# Reading a Nanobody Interface on a Nucleotidyltransferase Domain

This target asks a binder to satisfy three kinds of chemistry at once. A cluster of acidic side chains wants positive charge or hydrogen-bond donors. Beside it lies a helix face of tyrosines and leucine that wants greasy contact, and between them run strands whose backbone offers hydrogen bonds. The protein is a nucleotidyltransferase family protein from *Sulfurimonas*, and the sequence shown may be one domain of it. The binder is a nanobody.

The structures and outcomes below all come from computation; nothing was measured at the bench, and whether any of these designs really binds is unknown.

Target sequence: MTLNSIINFLHEHKDELKQDYYVEEIGVFGSYAKHQEKESSDIDFFVKFSQKSYRNLTRLYDYFEKAFGKKVDIITEHKNMRPSLRREIQSSIIYG

Starting nanobody: EVQLVESGGGLVQAGGSLRLSCVASGIDFILINMAWYRQPPGNERDWVATISRRRTYYADSVKGRFTVSRDNAKNTLYLQMNSLEPEDTATYYCWDMLSDIWGQGTLVTVSS

Predicted complex (target, then binder):
């Protein structure tokens, strides 16, 4: 599993993610984006939903874990996110 | 309707420890994206820590001293605060990032 294969998947399924999973924007950050991943590494996504709900978040977790066969983590965007957390995510983020 | 209630604040001497709790009610869910913020007297709310499904994140000022965790069975978010300093004096709030709901806050005062 590589960053390129993750990004290609996001591009190939962009319409499904937008229409069925309410994903407005998505990026990869963390170890995969920094090229520091290991076989056991989770895939870290930063997601802006067009419709926020716990159901939509849970469905997206399930979708990605099935698609990638790996554990994932999803951080949702919010305007109240403070600069230090936002800076960590934005410094490594690669948008799909 | 989501409600968040913080507790565990109080007066503590510098170098001491406190554990804050944030109990969520009104939803049947796993606490996935939650955060602790603090508001020092006369200042804006500052980010302290975030917990997602699988990771924790910390502001530089608290890294190594504070630990965020959760107990999904109790719908409770925790903030363990060690090696407290007078600069940690603030009202501490928990925040549910997805619903944008804040708790009412719990006051922590660290005396020198």
């Amino acid at each position: 599993m590589t960053l390129n294969s993750i990004i290609n998947f996001l591009h190939e399924h962009k319409d499904e993610l937008k229409q069925d999973y309410y994903v407005e924007e998505i990026g990869v950050f963390g170890s995969y984006a920094k090229h520091q991943e290991k076989e056991s590494s989770d895939i870290d996504f930063f997601v802006k939903f067009s419709q926020k709900s716990y159901r939509n978040l849970t469905r997206l977790y399930d979708y990605f874990e099935k698609a990638f066969g790996k554990k994932v983590d999803i951080i949702t965007e919010h305007k109240n996110m403070r600069p230090s957390l936002r800076r960590e995510i934005q410094s490594s983020i690669i948008y799909g | 309707e989501v409600q968040l209630v913080e507790s565990g604040g109080g007066l503590v001497q510098a170098g001491g420890s406190l554990r804050l709790s944030c109990v969520a009610s009104g939803i049947d869910f796993i606490l996935i994206n939650m955060a602790w913020y603090r508001q020092p007297p006369g200042n804006e709310r500052d980010w302290v820590a975030t917990i997602s499904r699988r990771r924790t994140y910390y502001a530089d000022s608290v890294k190594g001293r504070f630990t965020v965790s959760r107990d999904n069975a109790k719908n409770t978010l925790y903030l363990q605060m060690n090696s407290l300093e007078p600069e940690d004096t603030a009202t501490y709030y928990c925040w549910d990032m997805l619903s944008d709901i804040w708790g009412q806050g719990t006051l922590v005062t660290v005396s020198s």

Numbering runs sequentially along each chain, not by an antibody scheme.

## The starting interface

In the nanobody's CDR2, Arg55 formed a salt bridge with target Asp44, and Ser52 hydrogen-bonded to target Asp73. Arg54 reached target Glu65, Asp42 and Lys71, while Tyr57 lay against target Phe29 and Leu85. In CDR1, Ile32 met target Leu57 and Tyr61, and Asn33 hydrogen-bonded along the strand at target Ile74 and Thr76. In CDR3, Leu98 covered target Lys52, Ser53, Tyr54 and Thr76, with Asp96 hydrogen-bonding to Tyr54. This design was the first reference. Each variant below was built on the reference of its moment.

## CDR2 over the acids and the Tyr57 contact

The first variant was R53S+Y57F+D100E. In CDR2, Arg53 packed on target Tyr61 and Tyr57 on target Phe29 and Leu85. In CDR3, Asp100 rested on target His78.

The combination was computed to be unfavorable, and the reference stayed. The model gave no trustworthy placement, so the new contacts cannot be read. Serine is much shorter than arginine, and lost cover over Tyr61 may have contributed.

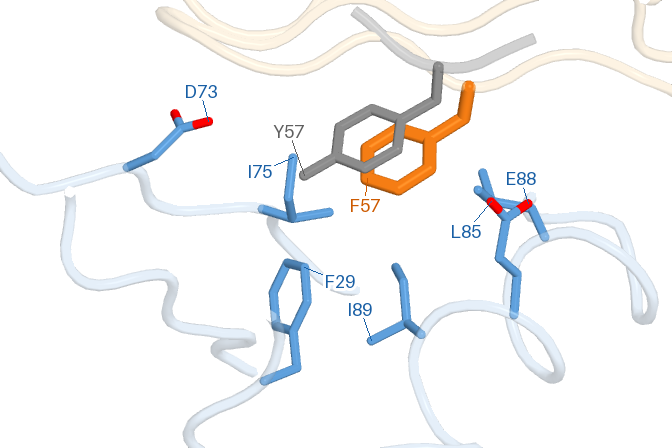
Y57F in close-up, with the old side chain in gray, the new one in orange and target residues, including Phe29, Ile75 and Leu85, in blue. Dashes in these pictures mark polar contacts in a single prediction; the text counts only contacts that most of the models share.

Next came R55I+D96W. Arg55 in CDR2 held its salt bridge with target Asp44, and Asp96 in CDR3 hydrogen-bonded to target Tyr54.

Predicted affinity fell sharply, and the mutations were dropped. Again no reliable pose emerged. Isoleucine can offer an acid neither charge nor a side-chain hydrogen bond, which probably hurt at position 55.

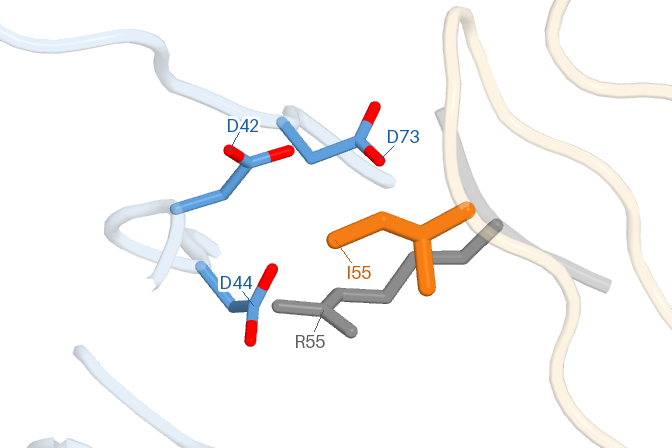
R55I beside target Asp42, Asp44 and Asp73.

The variant I30L+S52H+Y57W touched CDR1 and CDR2. Ile30 made only marginal contact with target Tyr54, Ser52 hydrogen-bonded to target Asp73, and Tyr57 packed on target Phe29 and Leu85.

It was computed to be unfavorable, leaving the reference unchanged. The modelled placement was too uncertain to interpret. Histidine and tryptophan are both bulkier than the residues they replaced, so crowding is one possibility.

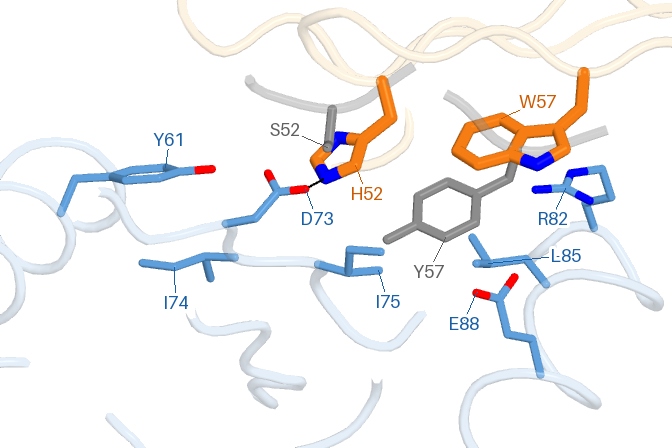
S52H and Y57W, with target residues including Tyr61, Asp73, Ile75 and Leu85.

## The CDR3 tip against target Tyr54

M97F+L98A+D100Y rewrote the tip of CDR3. Met97 had only loose contact with the target, chiefly around Lys52, Thr76 and His78. Leu98 packed on target Lys52, Ser53, Tyr54 and Thr76, and Asp100 on target His78.

Predicted affinity dropped by a large margin, and the tip reverted to the reference. The model could not settle the new side chains. Alanine is far smaller than leucine, so lost hydrophobic contact at position 98 is a plausible part of the cause.

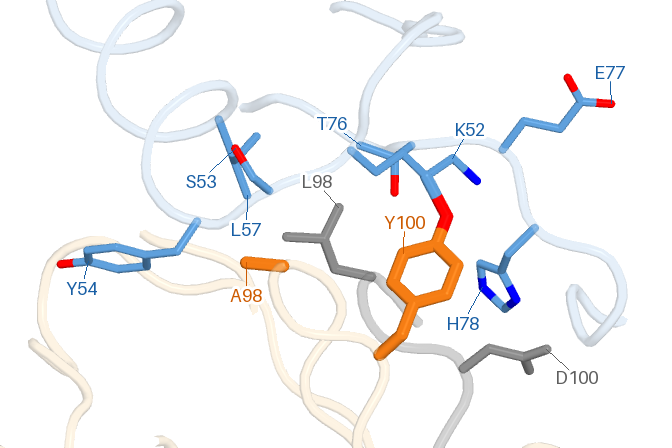
L98A and D100Y, with target residues including Lys52, Tyr54, Thr76 and His78.

S52E+D96E+L98R combined CDR2 with CDR3. Ser52 hydrogen-bonded to target Asp73, Asp96 to target Tyr54, and Leu98 filled its contact around Tyr54.

This was computed to be strongly unfavorable, and none of it was kept. No dependable contacts were predicted. Glutamate at position 52 would bring negative charge toward Asp73, and repulsion there is a likely contributor.

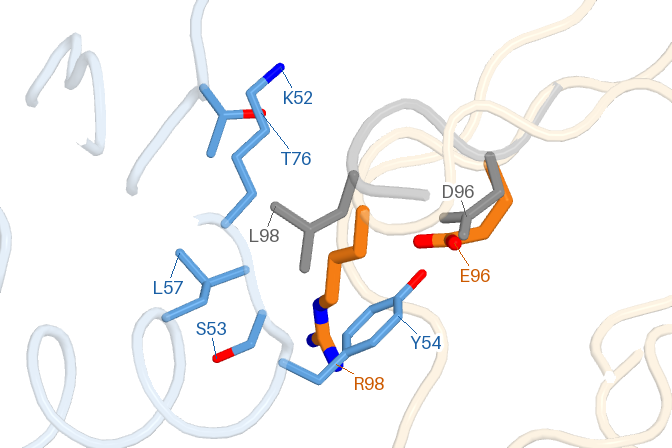
D96E and L98R laid onto the reference's pose, with target Lys52, Ser53, Tyr54, Leu57 and Thr76.

## Strand, helix and acids together

N33K+R53M+Y57R spanned CDR1 and CDR2. Asn33 hydrogen-bonded to the backbone of target Ile74 and Thr76 and to the Thr76 side chain. Arg53 packed on target Tyr61, and Tyr57 on target Phe29 and Leu85.

Predicted affinity fell, so the reference held. The pose was not confident enough to show what replaced these contacts. Arginine lacks tyrosine's aromatic ring, perhaps a poor exchange beside Phe29 and Leu85.

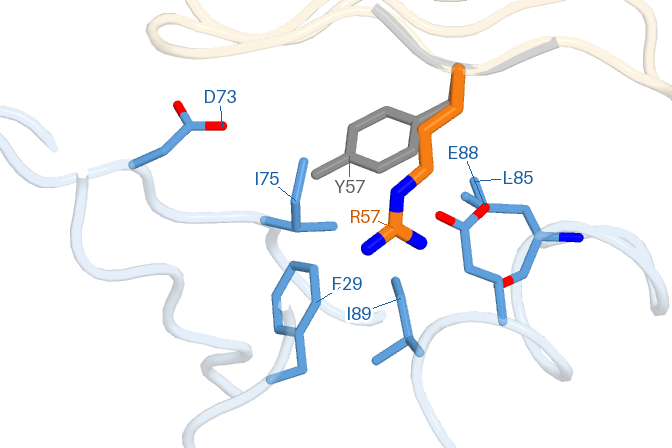
Y57R laid onto the reference's pose, with target residues including Phe29, Ile75 and Leu85.

R55Y+D96M returned to two positions already met: Arg55, paired with target Asp44, and Asp96, hydrogen-bonded to target Tyr54.

The result was computed to be strongly unfavorable, and both residues were restored. Where the new side chains would sit remained unclear. Methionine is nonpolar and a weak stand-in for aspartate's hydrogen bond, which may explain part of the fall.

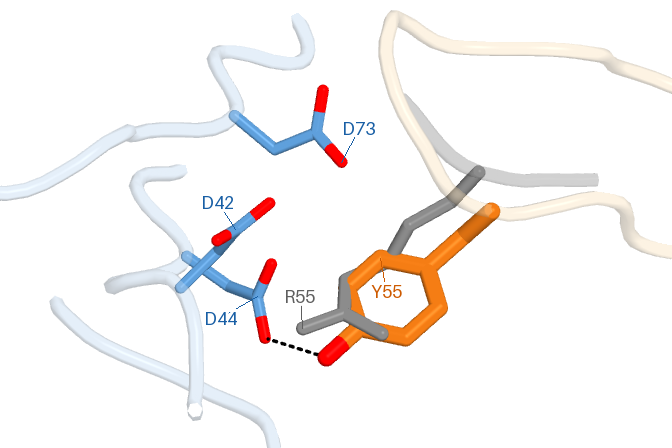
R55Y beside target Asp42, Asp44 and Asp73.

In I32L+L98N, the CDR1 residue Ile32 packed on target Leu57 and Tyr61, while Leu98 in CDR3 covered the Tyr54 region.

The pair was computed to be unfavorable and was not carried forward. The contacts could not be assigned with confidence. Polar asparagine seems a poorer match than leucine for a largely hydrophobic contact, though this variant cannot separate its two mutations.

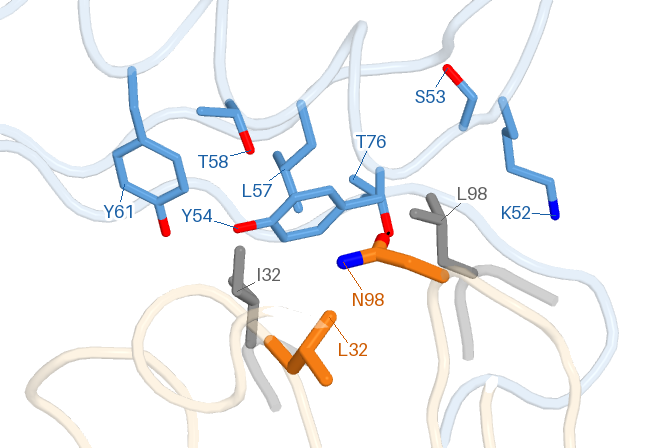
I32L and L98N, with target residues including Tyr54, Leu57, Tyr61 and Thr76.

S52R+Y57L+L98A changed a hydrogen bond to target Asp73, an aromatic contact with target Phe29 and Leu85, and the leucine packed around target Tyr54.

Predicted affinity fell steeply, and the reference was retained. The model offered no reliable arrangement. Arginine has the opposite charge to Asp73, so charge alone does not account for the result; the smaller side chains at 57 and 98 may have cost contact.

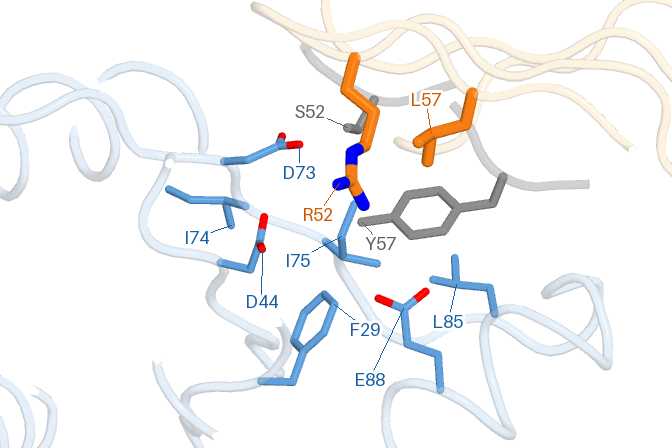
S52R and Y57L, with target residues including Phe29, Asp44, Asp73 and Leu85.

R53D+R55L+D96T altered two CDR2 arginines and one CDR3 acid. Arg53 packed on target Tyr61 and used its backbone to hydrogen-bond to Asp73. Arg55 paired with target Asp44, and Asp96 hydrogen-bonded to target Tyr54.

The outcome was computed to be strongly unfavorable, and all three mutations were discarded. The new interface stayed unresolved. Removing two positive charges beside an acidic patch, and adding a negative one, probably worked against attraction.

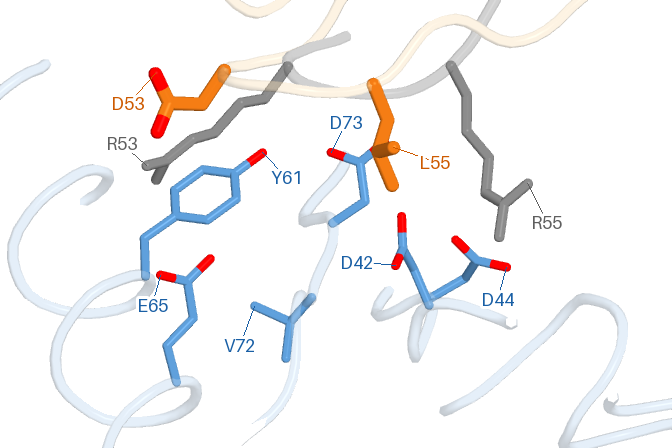
R53D and R55L, with target residues including Asp42, Asp44, Tyr61 and Asp73.

With S52A+R55Q, CDR2 gave up the serine that hydrogen-bonded to target Asp73 and the arginine that bridged target Asp44.

Predicted affinity fell, and the reference was again unchanged. No confident contacts were available. Alanine cannot supply a side-chain hydrogen bond to Asp73, a likely cost, but the share due to glutamine is unknown.

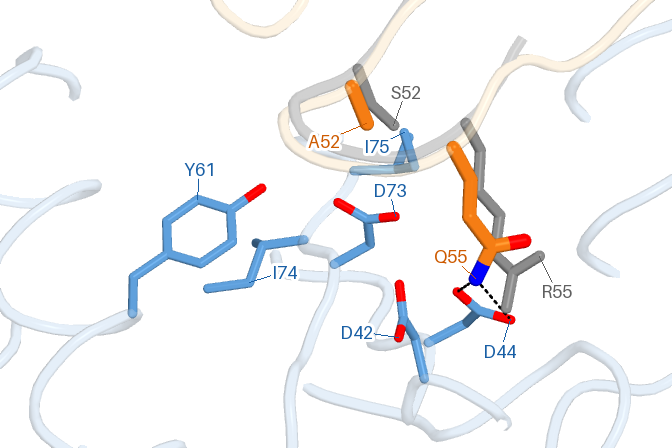
S52A and R55Q, with target residues including Asp42, Asp44 and Asp73.

## The strand edge, the helix and CDR3

N33E+R53K+L98I drew on all three loops. Asn33 hydrogen-bonded along the strand at target Ile74 and Thr76, Arg53 packed on target Tyr61, and Leu98 on target Lys52, Ser53, Tyr54 and Thr76.

Predicted affinity rose, and this variant became the reference, carrying all three mutations. Glu33 packed on target Ile75 and Thr76 and hydrogen-bonded to Thr76's side chain and backbone. Lys53 kept the Tyr61 packing and the backbone hydrogen bond to Asp73. Ile98 gained target Leu57 but lost Thr76. Nearby, Ile32 exchanged Tyr61 for Tyr54, Met97 gained His78, and Asp100 lost it. Polar, positive and hydrophobic character were each preserved, which may have helped, but the three effects cannot be separated.

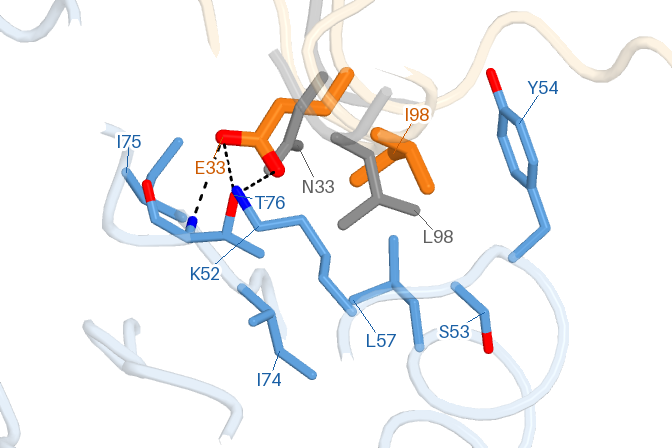
N33E and L98I, with target residues including Tyr54, Leu57, Ile75 and Thr76.

On that reference came I32L+R55N. Ile32 packed on target Tyr54 and Leu57; Arg55 bridged target Asp44 and packed on Asp73.

Predicted affinity rose by a large margin, and both mutations joined the reference. Leu32 kept the same two contacts. Asn55 hydrogen-bonded to both Asp44 and Asp73 and still packed on Asp73. A compact, uncharged amide that meets two acids may suit this spot, although I32L came with it.

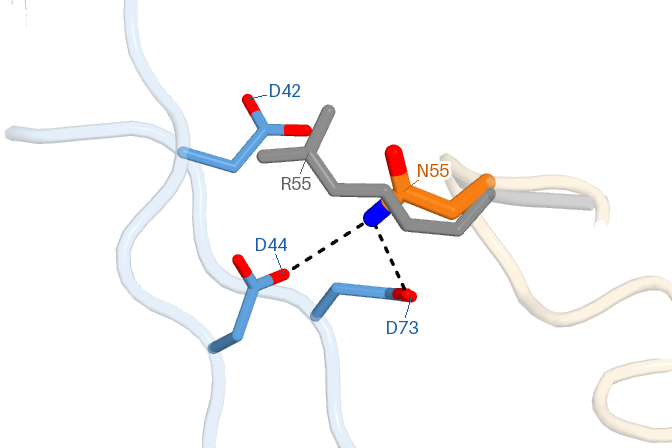
R55N beside target Asp42, Asp44 and Asp73.

F29E+M97V+S99I followed. The nanobody's own Phe29, in CDR1, packed on target Tyr54. Met97 packed on target His78, and Ser99 only grazed target Tyr54.

This was computed to be favorable, and the reference took on all three mutations. Glu29 retained little more than slight contact with Tyr54 and Thr58. Val97 stayed on His78, while Ile99 now packed on Tyr54. Greasy isoleucine suits that aromatic neighbor better than serine, a probable gain, but the variant does not isolate it.

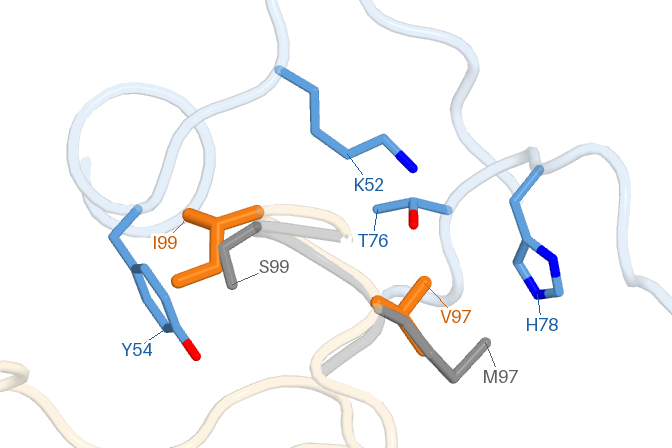
M97V and S99I, with target Lys52, Tyr54, Thr76 and His78.

I30T+D96G+V97I tested CDR1 and CDR3 again. Ile30 was peripheral to target Tyr54, Asp96 both hydrogen-bonded to and packed on Tyr54, and Val97 packed on target His78.

Predicted affinity fell, and the reference stood. Thr30 remained peripheral and Ile97 kept His78, but Gly96 held no lasting contact with the target. Glycine has no side chain to replace aspartate's hydrogen bond, the likeliest loss visible here.

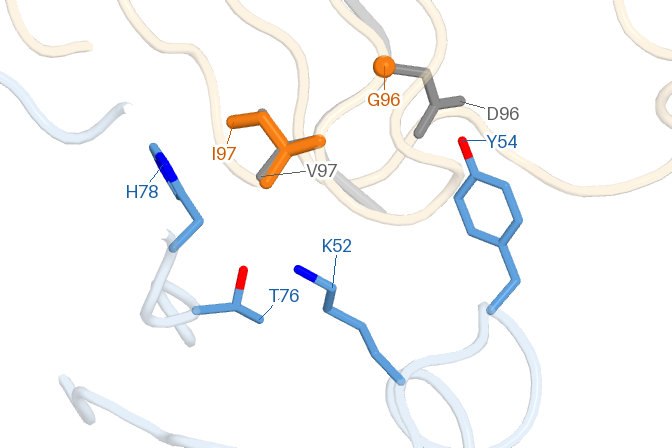
D96G and V97I, with target Lys52, Tyr54, Thr76 and His78.

## All three loops revisited

E33G+Y57D+I98L changed one residue in each loop. Glu33 hydrogen-bonded to target Thr76, Tyr57 packed on target Phe29, Ile75 and Leu85, and Ile98 covered target Lys52, Ser53, Tyr54 and Leu57.

The variant was computed to be strongly unfavorable and was set aside. Leu98 preserved every contact of Ile98, but Gly33 and Asp57 held none. Leu32 moved from Tyr54 to Tyr61, and two framework contacts vanished: Tyr37's hydrogen bond to the Asn80 backbone and Asp46's salt bridge with Arg82. New salt bridges from Lys53 to Glu65 and from Asp100 to Lys79 did not compensate. Losing two contacting side chains probably outweighed them.

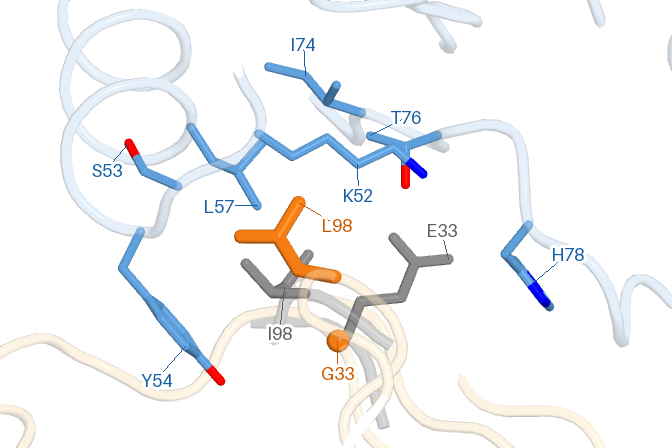
E33G and I98L, with target residues including Tyr54, Leu57, Ile74 and Thr76.

In L31I+R54W+N55D, Leu31 lay at the fringe of target Tyr54. Arg54 bridged target Glu65, packed on Asp42, Lys71 and Asp73, and hydrogen-bonded to the Val72 backbone. Asn55 hydrogen-bonded to target Asp44 and Asp73.

Predicted affinity fell, and the reference kept its own residues. Ile31 lost its marginal contact. Trp54 still packed on Lys71 and kept both backbone-related hydrogen bonds, but no longer bridged Glu65. Asp55 sat close to Asp42, Asp44 and Asp73, all of like charge. Lys53 and Asp100 again gained salt bridges, to Glu65 and Lys79. Repulsion around Asp55 is a reasonable suspect.

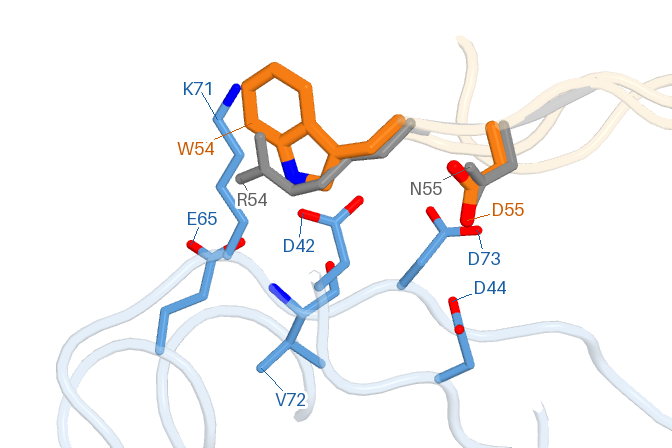
R54W and N55D, with target residues including Asp44, Glu65, Lys71 and Asp73.

L32I+S52D+N55F altered the leucine on target Tyr54 and Leu57, the serine hydrogen-bonded to target Asp73, and the asparagine shared by target Asp44 and Asp73.

It was computed to be strongly unfavorable, and nothing was carried forward. The predicted placement was unreliable. Phenylalanine cannot replace asparagine's side-chain hydrogen bonds to the acids, which may account for part of the drop.

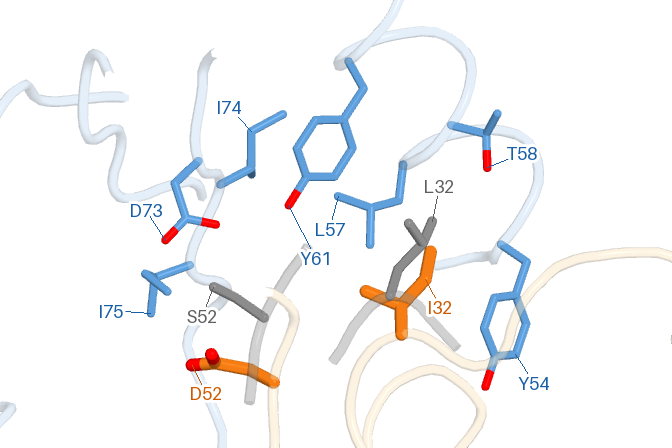
L32I and S52D, with target residues including Tyr54, Leu57, Tyr61 and Asp73.

K53R+I98F paired CDR2 with CDR3. Lys53 packed on target Tyr61 and hydrogen-bonded through its backbone to Asp73; Ile98 covered target Lys52, Ser53, Tyr54 and Leu57.

Predicted affinity fell sharply, so the reference remained. Arg53 reproduced Lys53's contacts, while Phe98 kept those of Ile98 and added Phe49 and Thr76. The contacts therefore do not explain the decline.

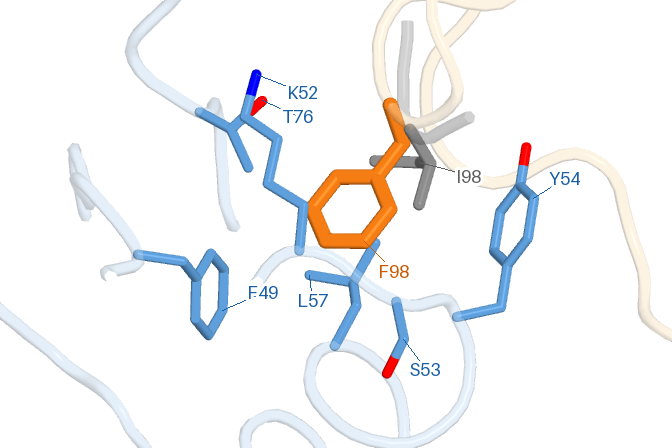
I98F, with target residues including Phe49, Tyr54, Leu57 and Thr76.

## The complete interface

The best design overall was the variant that brought in F29E+M97V+S99I. Relative to the start it also carries I32L, N33E, R53K, R55N and L98I, and its predicted affinity is far higher.

Final nanobody: EVQLVESGGGLVQAGGSLRLSCVASGIDEILLEMAWYRQPPGNERDWVATISKRNTYYADSVKGRFTVSRDNAKNTLYLQMNSLEPEDTATYYCWDVIIDIWGQGTLVTVSS

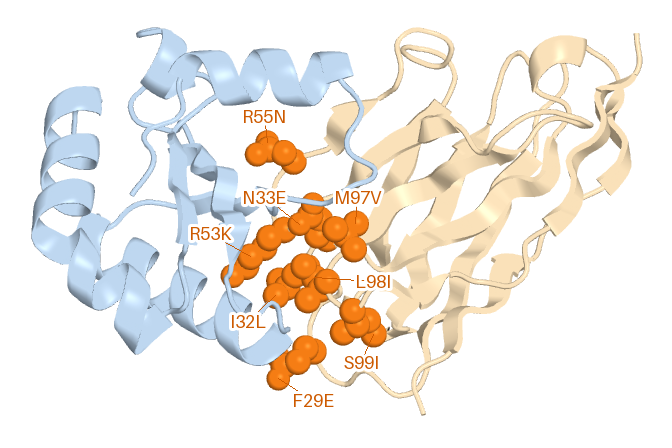
The whole final complex, with the target in pale blue, the binder in pale orange and the side chains that differ from the start as orange spheres.

## What this target wants from a binder

Toward the acids, the predictions favor small, polar side chains. Ser52 hydrogen-bonds to target Asp73, and every replacement tried there came in an unfavorable variant. At position 55, asparagine meets Asp44 and Asp73 together; greasy, aromatic and acidic replacements all accompanied losses. So did glutamine, alongside S52A, so an amide alone is no guarantee. Arg54 joins Glu65 to the acidic patch, and its only replacement, tryptophan, came in a losing variant.

Against the helix, the predictions favor hydrophobic side chains of moderate size. Leucine at 32 and isoleucine at 98 cover target Tyr54 and Leu57, and Ile99 adds to Tyr54. At 98, alanine, asparagine, arginine and phenylalanine all appeared in unfavorable variants. Leucine there kept isoleucine's contacts, so its merit remains unsettled. Lysine at 53 covers Tyr61, but its advantage over arginine was never isolated.

Along the strand, Glu33 is favored for its hydrogen bonds to target Thr76. Tyr57 should stay against Phe29, Ile75 and Leu85: no substitution there, aromatic ones included, came in a favorable variant. Asp96 deserves the same caution, since all five replacements accompanied losses at its Tyr54 contact. Valine at 97 is enough to pack on His78.

What to avoid is added negative charge beside Asp44 and Asp73, greasy side chains at position 55, and the loss of contacting side chains at 33, 57 and 96. Because the mutations came in groups, these are preferences of the predictions, each still worth testing alone.